The binder, a nanobody, covers a patch of loops, strands and helices on a putative F420-dependent enzyme of the PPOX class from Chloroflexota. This surface mixes aromatic side chains and exposed backbone with an acidic loop.

Target sequence: MSLFNPDALALLQKPFIGRMAVVDFDGYPHSVPVWYMLDGDDLVITSFRDTRKVEYLRANPKGSIVVGGEDEVGIGYLIKGEFTVEDDLDWSWQRKITLLYEDPVTAEAHLAEWSQQPAVLIRLHPRKVVKVY

Starting nanobody: QVQLQESGGGLVQAGGSLRLSCAASGTSSNFYRTGWYRQAPGKEREFVAAIIGRNLELYADSVKGRFTISRDNAKNTVYLQMNSLKPEDTAVYYCAVEVFYHPNDELTKYWGQGTQVTVSS

A model of the two together, with the target as the first chain:
């Protein structure tokens, strides 16, 4: 049974900015904007490998993503769970996600540029979904 | 850095139309969100319309069916077509963009200087 009701699924299928929160080494929340995509009941996020959020996740996989709740989208969802980090060696996920957020010409130009750095796919395994306003 | 220049404002009679333009210049960047906001005298700035991501259009309820946002990526220009204008639409209209270098970087928001739209009854 999916944790997402139909309204949550409809919102999560749109290319909004997710607000990802992870725990830093001092125990404080670290919050960053991310692009995301649904993969079944999980959210997948693109990242360069050598970023602070990836370092923090290796030490503590717990965190959350908030989607929605902005001026033009009054309702949002806070999704809590555990993150895993996996390679995206053929860049197939990076391409899928980028094409939700950018037109094909811009997306291909960026993918060519970004592929010069190692990338990972970050997967949120949801445990709790909370409606927020 | 991104610089935004609005144009197309002015005085128009109720029921009329105006088309606002917002040309972006400066560092080449990817505009995640390009939008229009407005501020009437004595009121807070309010959302009007935006294009988010590849092609998601969002509108405030007060302008749905009357205003249309569009974007020309080749010209780095966003447009707001305003039809069936009402005196309540009188405001300074601001263009805003949110830009990124990579999807997991912080977004930077830039504002234009604003263009006055006055709708007479």
């Amino acid at each position: 049974m999916s944790l997402f009701n139909p309204d949550a699924l409809a919102l999560l299928q749109k290319p909004f900015i997710g607000r990802m929160a992870v725990v830093d080494f001092d125990g404080y929340p670290h919050s960053v904007p991310v692009w995301y995509m649904l993969d079944g009941d999980d959210l997948v996020i693109t990242s360069f490998r050598d970023t602070r959020k990836v370092e923090y996740l290796r030490a503590n996989p717990k965190g959350s993503i908030v989607v929605g709740g902005e001026d033009e989208v009054g309702i949002g969802y806070l999704i809590k769970g555990e993150f895993t980090v996996e390679d995206d060696l053929d860049w197939s996920w990076q391409r899928k996600i980028t094409l939700l957020y950018e037109d094909p010409v811009t997306a291909e130009a960026h993918l060519a540029e970004w592929s010069q750095q190692p990338a990972v796919l970050i997967r949120l395994h949801p445990r709790k979904v909370v409606k927020v306003y | 850095q991104v610089q935004l220049q609005e144009s197309g404002g002015g005085l128009v009679q109720a029921g009329g139309s105006l088309r606002l333009s917002c040309a972006a210049s400066g560092t080449s960047s990817n505009f995640y969100r390009t939008g229009w906001y407005r501020q009437a005298p004595g009121k807070e700035r309010e959302f009007v319309a935006a294009i988010i991501g590849r092609n998601l259009e969002l509108y405030a309820d007060s302008v749905k069916g009357r205003f249309t946002i569009s974007r020309d990526n080749a010209k780095n220009t966003v447009y707001l077509q305003m039809n069936s204008l009402k005196p309540e639409d009188t405001a300074v209209y601001y263009c805003a963009v949110e830009v990124f270098y990579h999807p997991n970087d912080e977004l930077t928001k830039y504002w234009g200087q604003g263009t006055q739209v006055t709708v007479s009854s």

Residues are numbered sequentially along each chain. All structures and outcomes here are computed rather than measured, and real binding may differ.

## Trial 1: F100Y

Carrying F100Y, the binder is predicted to bind far better than the starting design. Either ring at this CDR3 position rests against target W35, but tyrosine adds a hydrogen bond to target E102. The hydroxyl probably supplies a polar anchor without sacrificing packing. This variant becomes the running best.

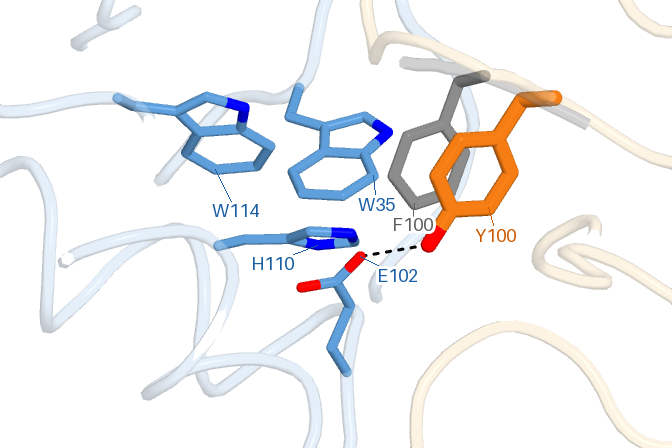
F100Y, with the old side chain gray, the new one orange, and target W35, E102, H110 and W114 blue. Only one of the repeated predictions is pictured each time, with dashes for its possible hydrogen bonds; a bond that most other predictions lack is treated as absent in the text.

## Trial 2: P103W

On this prediction, P103W would make binding essentially no different. In CDR3, proline touches target W35 and W114, whereas tryptophan reaches F48, W114 and Q117. Hydrogen bonds form and break elsewhere, so gains may offset losses. Proline stays.

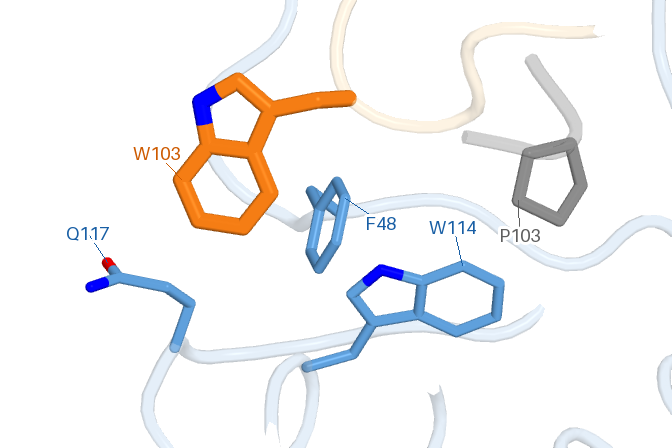
P103W beside target F48, W114 and Q117, with the old binder laid onto the new pose.

## Trial 3: N30D, Y32F, E106D

With N30D, Y32F and E106D in place, predicted binding is far weaker than for the running best. Beforehand, binder N30 and Y32 hydrogen-bond to target H110 and the P15 backbone respectively, while binder E106 forms a salt bridge with target R19. The variant cannot be placed reliably, leaving its contacts unknown. Losing the Y32 hydroxyl is one possible cause. The set is dropped.

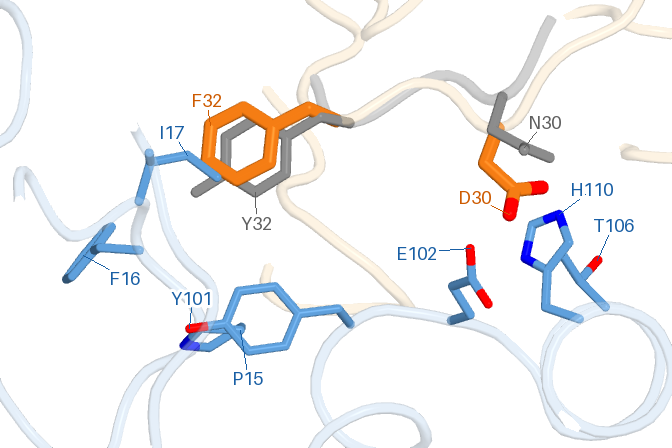
Y32F and N30D laid onto the earlier pose, near target P15, F16, I17, Y101 and H110.

## Trial 4: Y32G, L58I

In the Y32G and L58I variant, modelled recognition of the target is far poorer than in the running best. Glycine strips CDR1 of a ring that lies against target F16, I17 and Y101, along with its hydrogen bond to the P15 backbone. Binder I58 retains contact with target E72 and adds F16, apparently too little to compensate. Neither mutation is kept.

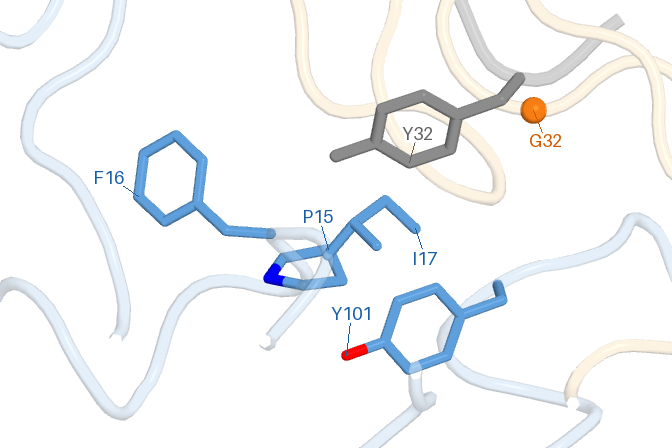
Y32G beside target P15, F16, I17 and Y101.

## Trial 5: G53A, H102F

Engineered into the running best, G53A and H102F are predicted to tighten binding. In CDR2, alanine settles against target P15 and Y101, which glycine only grazes. In CDR3, histidine contacts target F48, whereas phenylalanine also meets W35, T46, S47 and W114. Both mutations plausibly bury more nonpolar surface, though their contributions cannot be separated. Both are carried forward.

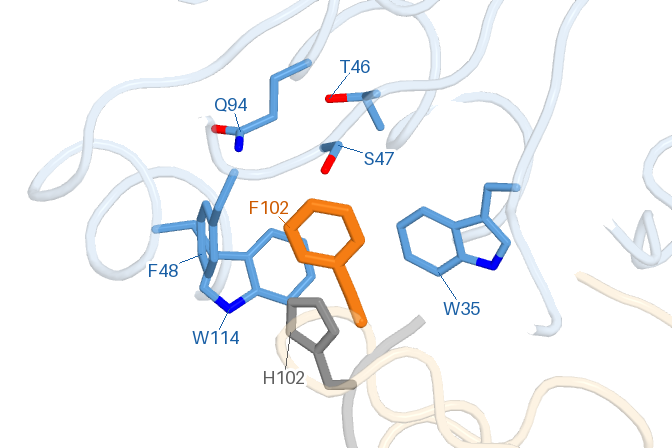
H102F among target W35, T46, S47, F48, Q94 and W114.

## Trial 6: Y32V, F102A

Carrying Y32V and F102A, the binder is expected to bind less well than the running best. Valine touches target W35 but gives up tyrosine's packing and its hydrogen bonds to the target backbone at P15 and I17. Alanine retains only target W114 among phenylalanine's partners. Both replacements seem too small for their sites, and both are dropped.

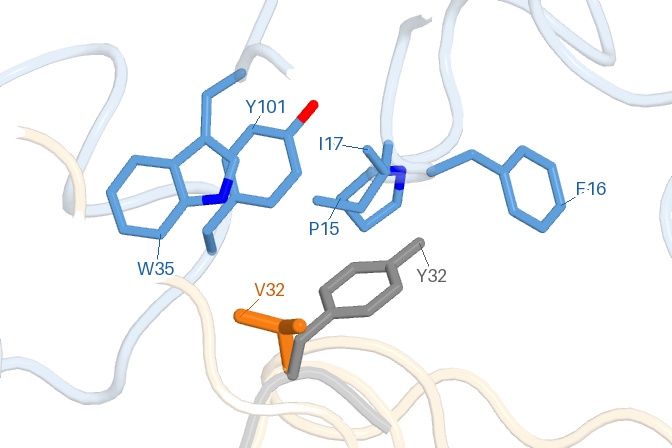
Y32V near target P15, F16, I17, W35 and Y101.

## Trial 7: F102G, E106R

On this prediction, F102G with E106R would make binding weaker. Glycine vacates the aromatic pocket, keeping only a faint contact with target W114. Binder residue 106 merely brushes target P33 with either side chain, so the missing ring is the likelier cause, although the charge reversal may contribute. The running best stands.

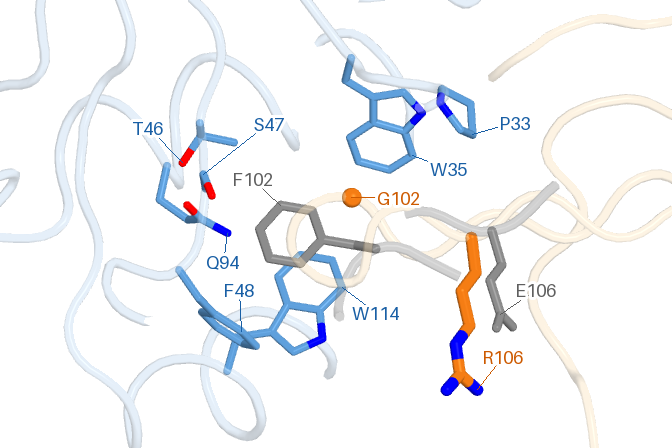
F102G and E106R with target P33, W35, T46, S47, F48 and W114.

## Trial 8: T34M, P103V, K109R

With T34M, P103V and K109R in place, computed binding is stronger than for the running best. Arginine forms a salt bridge with target D71, where lysine has no stable partner, perhaps because its guanidinium group reaches farther. Valine keeps proline's contact with target F48 but loses W114, and binder residue 34 makes no lasting contact in either form. The salt bridge is an attractive explanation, but is not tested alone. All three are carried forward.

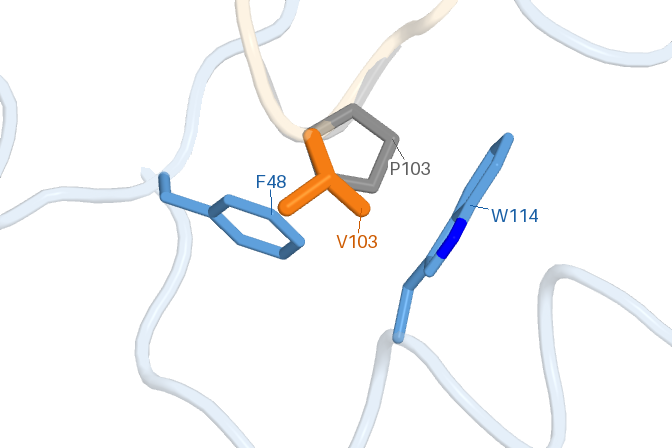
P103V beside target F48 and W114.

## Trial 9: S28T

In the S28T variant, predicted recognition is about equal to that of the running best. Neither side chain at this CDR1 position engages the target consistently, so the extra methyl group presumably has little to act on. Serine stays.

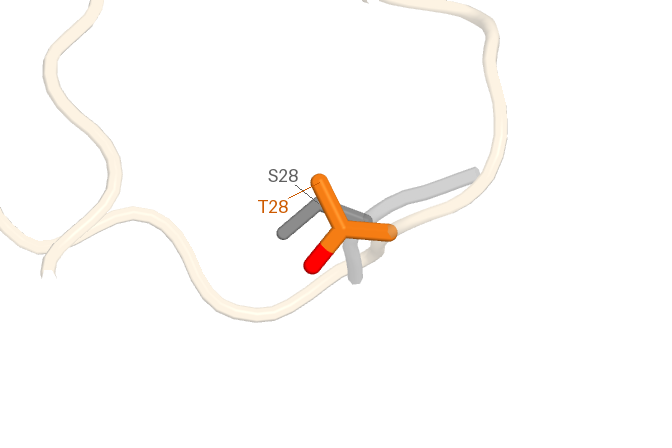
S28T, with no target residue near enough to draw.

## Trial 10: N30M, L56P, Y59R

Engineered into the running best, N30M, L56P and Y59R are expected to loosen binding. Binder residue 30 shifts from target T106 and H110 to W35 and Y101, while nearby binder Y32 loses its hold on target P15 and Y101. Proline forfeits leucine's packing against target K14 and F16, and arginine loses a marginal contact with target E72. Methionine may crowd Y32, or proline may distort CDR2. None is kept.

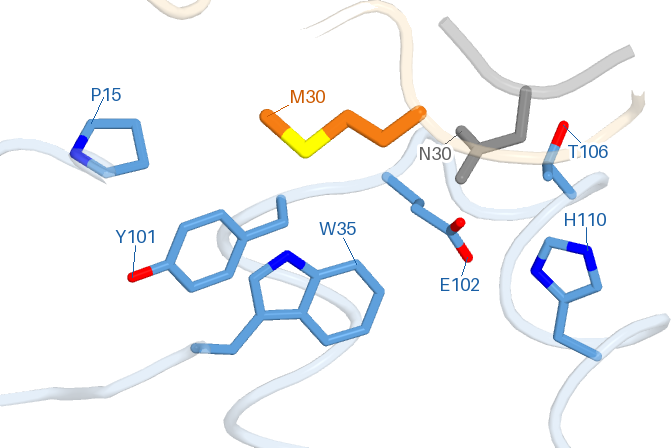
N30M among target P15, W35, Y101, E102, T106 and H110.

## Trial 11: N30G

Carrying N30G, the binder is essentially unchanged in predicted binding. Asparagine lies against target T106 and H110, which glycine scarcely reaches, suggesting that this packing contributes little. The running best keeps asparagine.

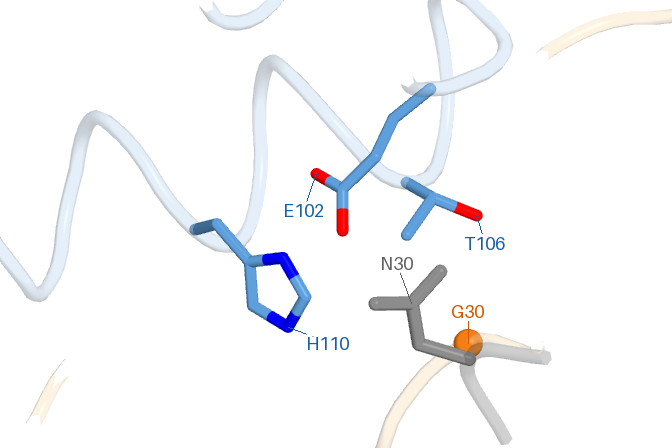
N30G near target E102, T106 and H110.

## Trial 12: F31I, N55G, Y101S

On this prediction, F31I, N55G and Y101S would leave binding much as it is. These binder positions, one in each CDR, lack persistent target contacts before and after. That probably explains why two aromatic rings can go at no apparent cost. The mutations are not adopted.

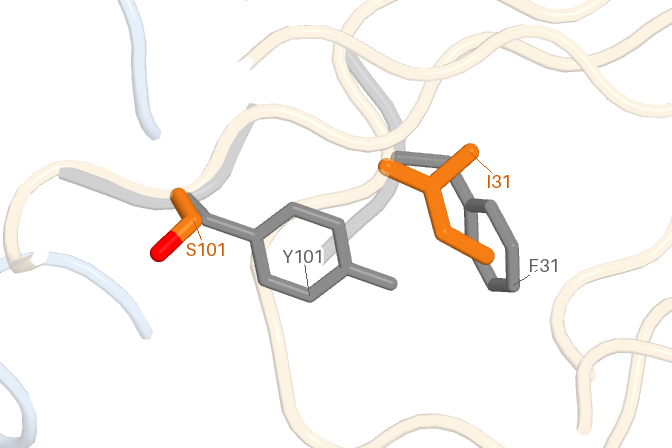
Binder mutations F31I and Y101S, with no target residue near enough to draw.

## Trial 13: S28T, E106I

With S28T and E106I in place, modelled binding is about the same as for the running best. Binder residue 28 still has no stable partner, and isoleucine, like glutamate, only skims target P33. The charge at binder position 106 therefore seems dispensable in this design. Neither mutation is retained.

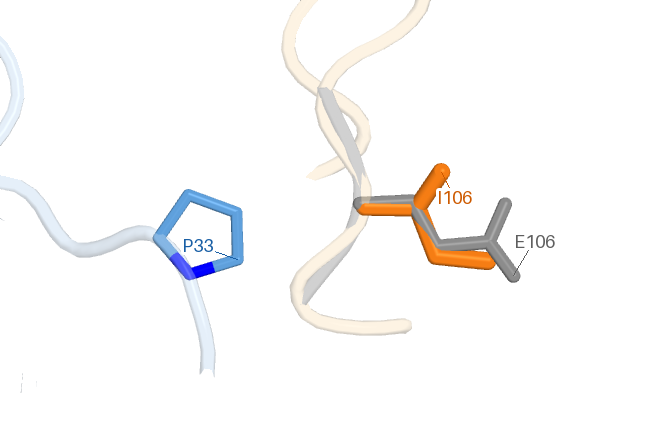
E106I beside target P33.

## Trial 14: A53G, R54K, F102W

In the A53G, R54K and F102W variant, predicted recognition is far poorer than in the running best. Glycine surrenders alanine's packing against target P15 and Y101. Lysine keeps arginine's hydrogen bond to the target L99 backbone, but trades contacts with L100, E102 and P104 for D103 and loses the main-chain hydrogen bond to target Y101.

Tryptophan, by contrast, adds contacts with target W35 and Q94 and a hydrogen bond to the T46 backbone. The CDR2 losses may outweigh these gains, or the larger ring may shift the binder unfavorably. The set is dropped.

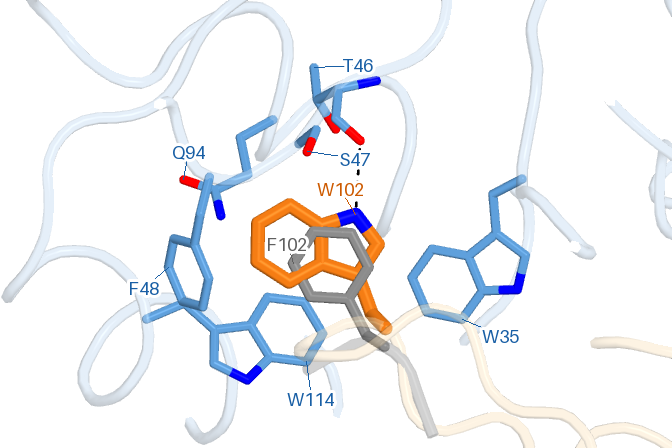
F102W among target W35, T46, S47, F48, Q94 and W114.

## Trial 15: N30G, E98A

Engineered into the running best, N30G and E98A are predicted to preserve binding. Glycine again retreats from target T106 and H110 without evident penalty, and CDR3 residue 98 has no regular target contact in either form. The running best stands.

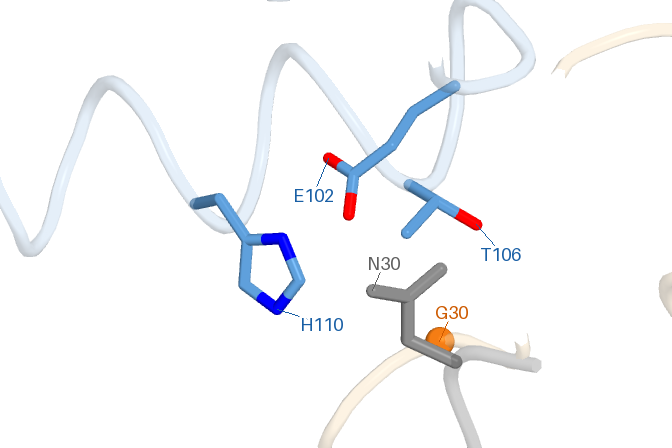
N30G beside target E102, T106 and H110.

## What the target wants

The overall best design comes from trial 8 and carries T34M, G53A, F100Y, H102F, P103V and K109R. It is predicted to bind far better than the starting nanobody, with a confidently modelled interface.

Final sequence: QVQLQESGGGLVQAGGSLRLSCAASGTSSNFYRMGWYRQAPGKEREFVAAIIARNLELYADSVKGRFTISRDNAKNTVYLQMNSLKPEDTAVYYCAVEVYYFVNDELTRYWGQGTQVTVSS

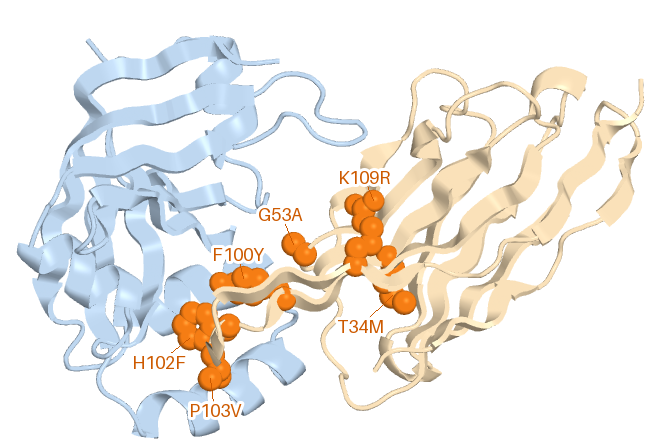
The final complex, with the target pale blue, the binder pale orange and the mutated side chains as orange spheres.

The predictions favor three aromatic anchors on the binder. Y32 packs against target F16, I17 and Y101 while hydrogen-bonding to the backbone. Y100, the only improvement isolated by a single mutation, lies along target P33 to W35 and now hydrogen-bonds to the P33 backbone. F102 occupies the pocket lined by target T46, S47, F48 and W114.

Around these anchors, the favored CDR2 has a small nonpolar residue at 53, arginine at 54 and leucine at 56, while binder R33, Y37 and R109 offer positive charge or hydrogen bonds to target D71. Support for these choices comes from contacts and combined mutations, so it is less direct.

Binder positions 28, 30, 31, 55, 98, 101 and 106 tolerate at least some substitutions, without predicted gain. The combinations to avoid, on these predictions, are those that replace Y32, shrink F102 or disturb the CDR2 contacts, even when they add contacts elsewhere.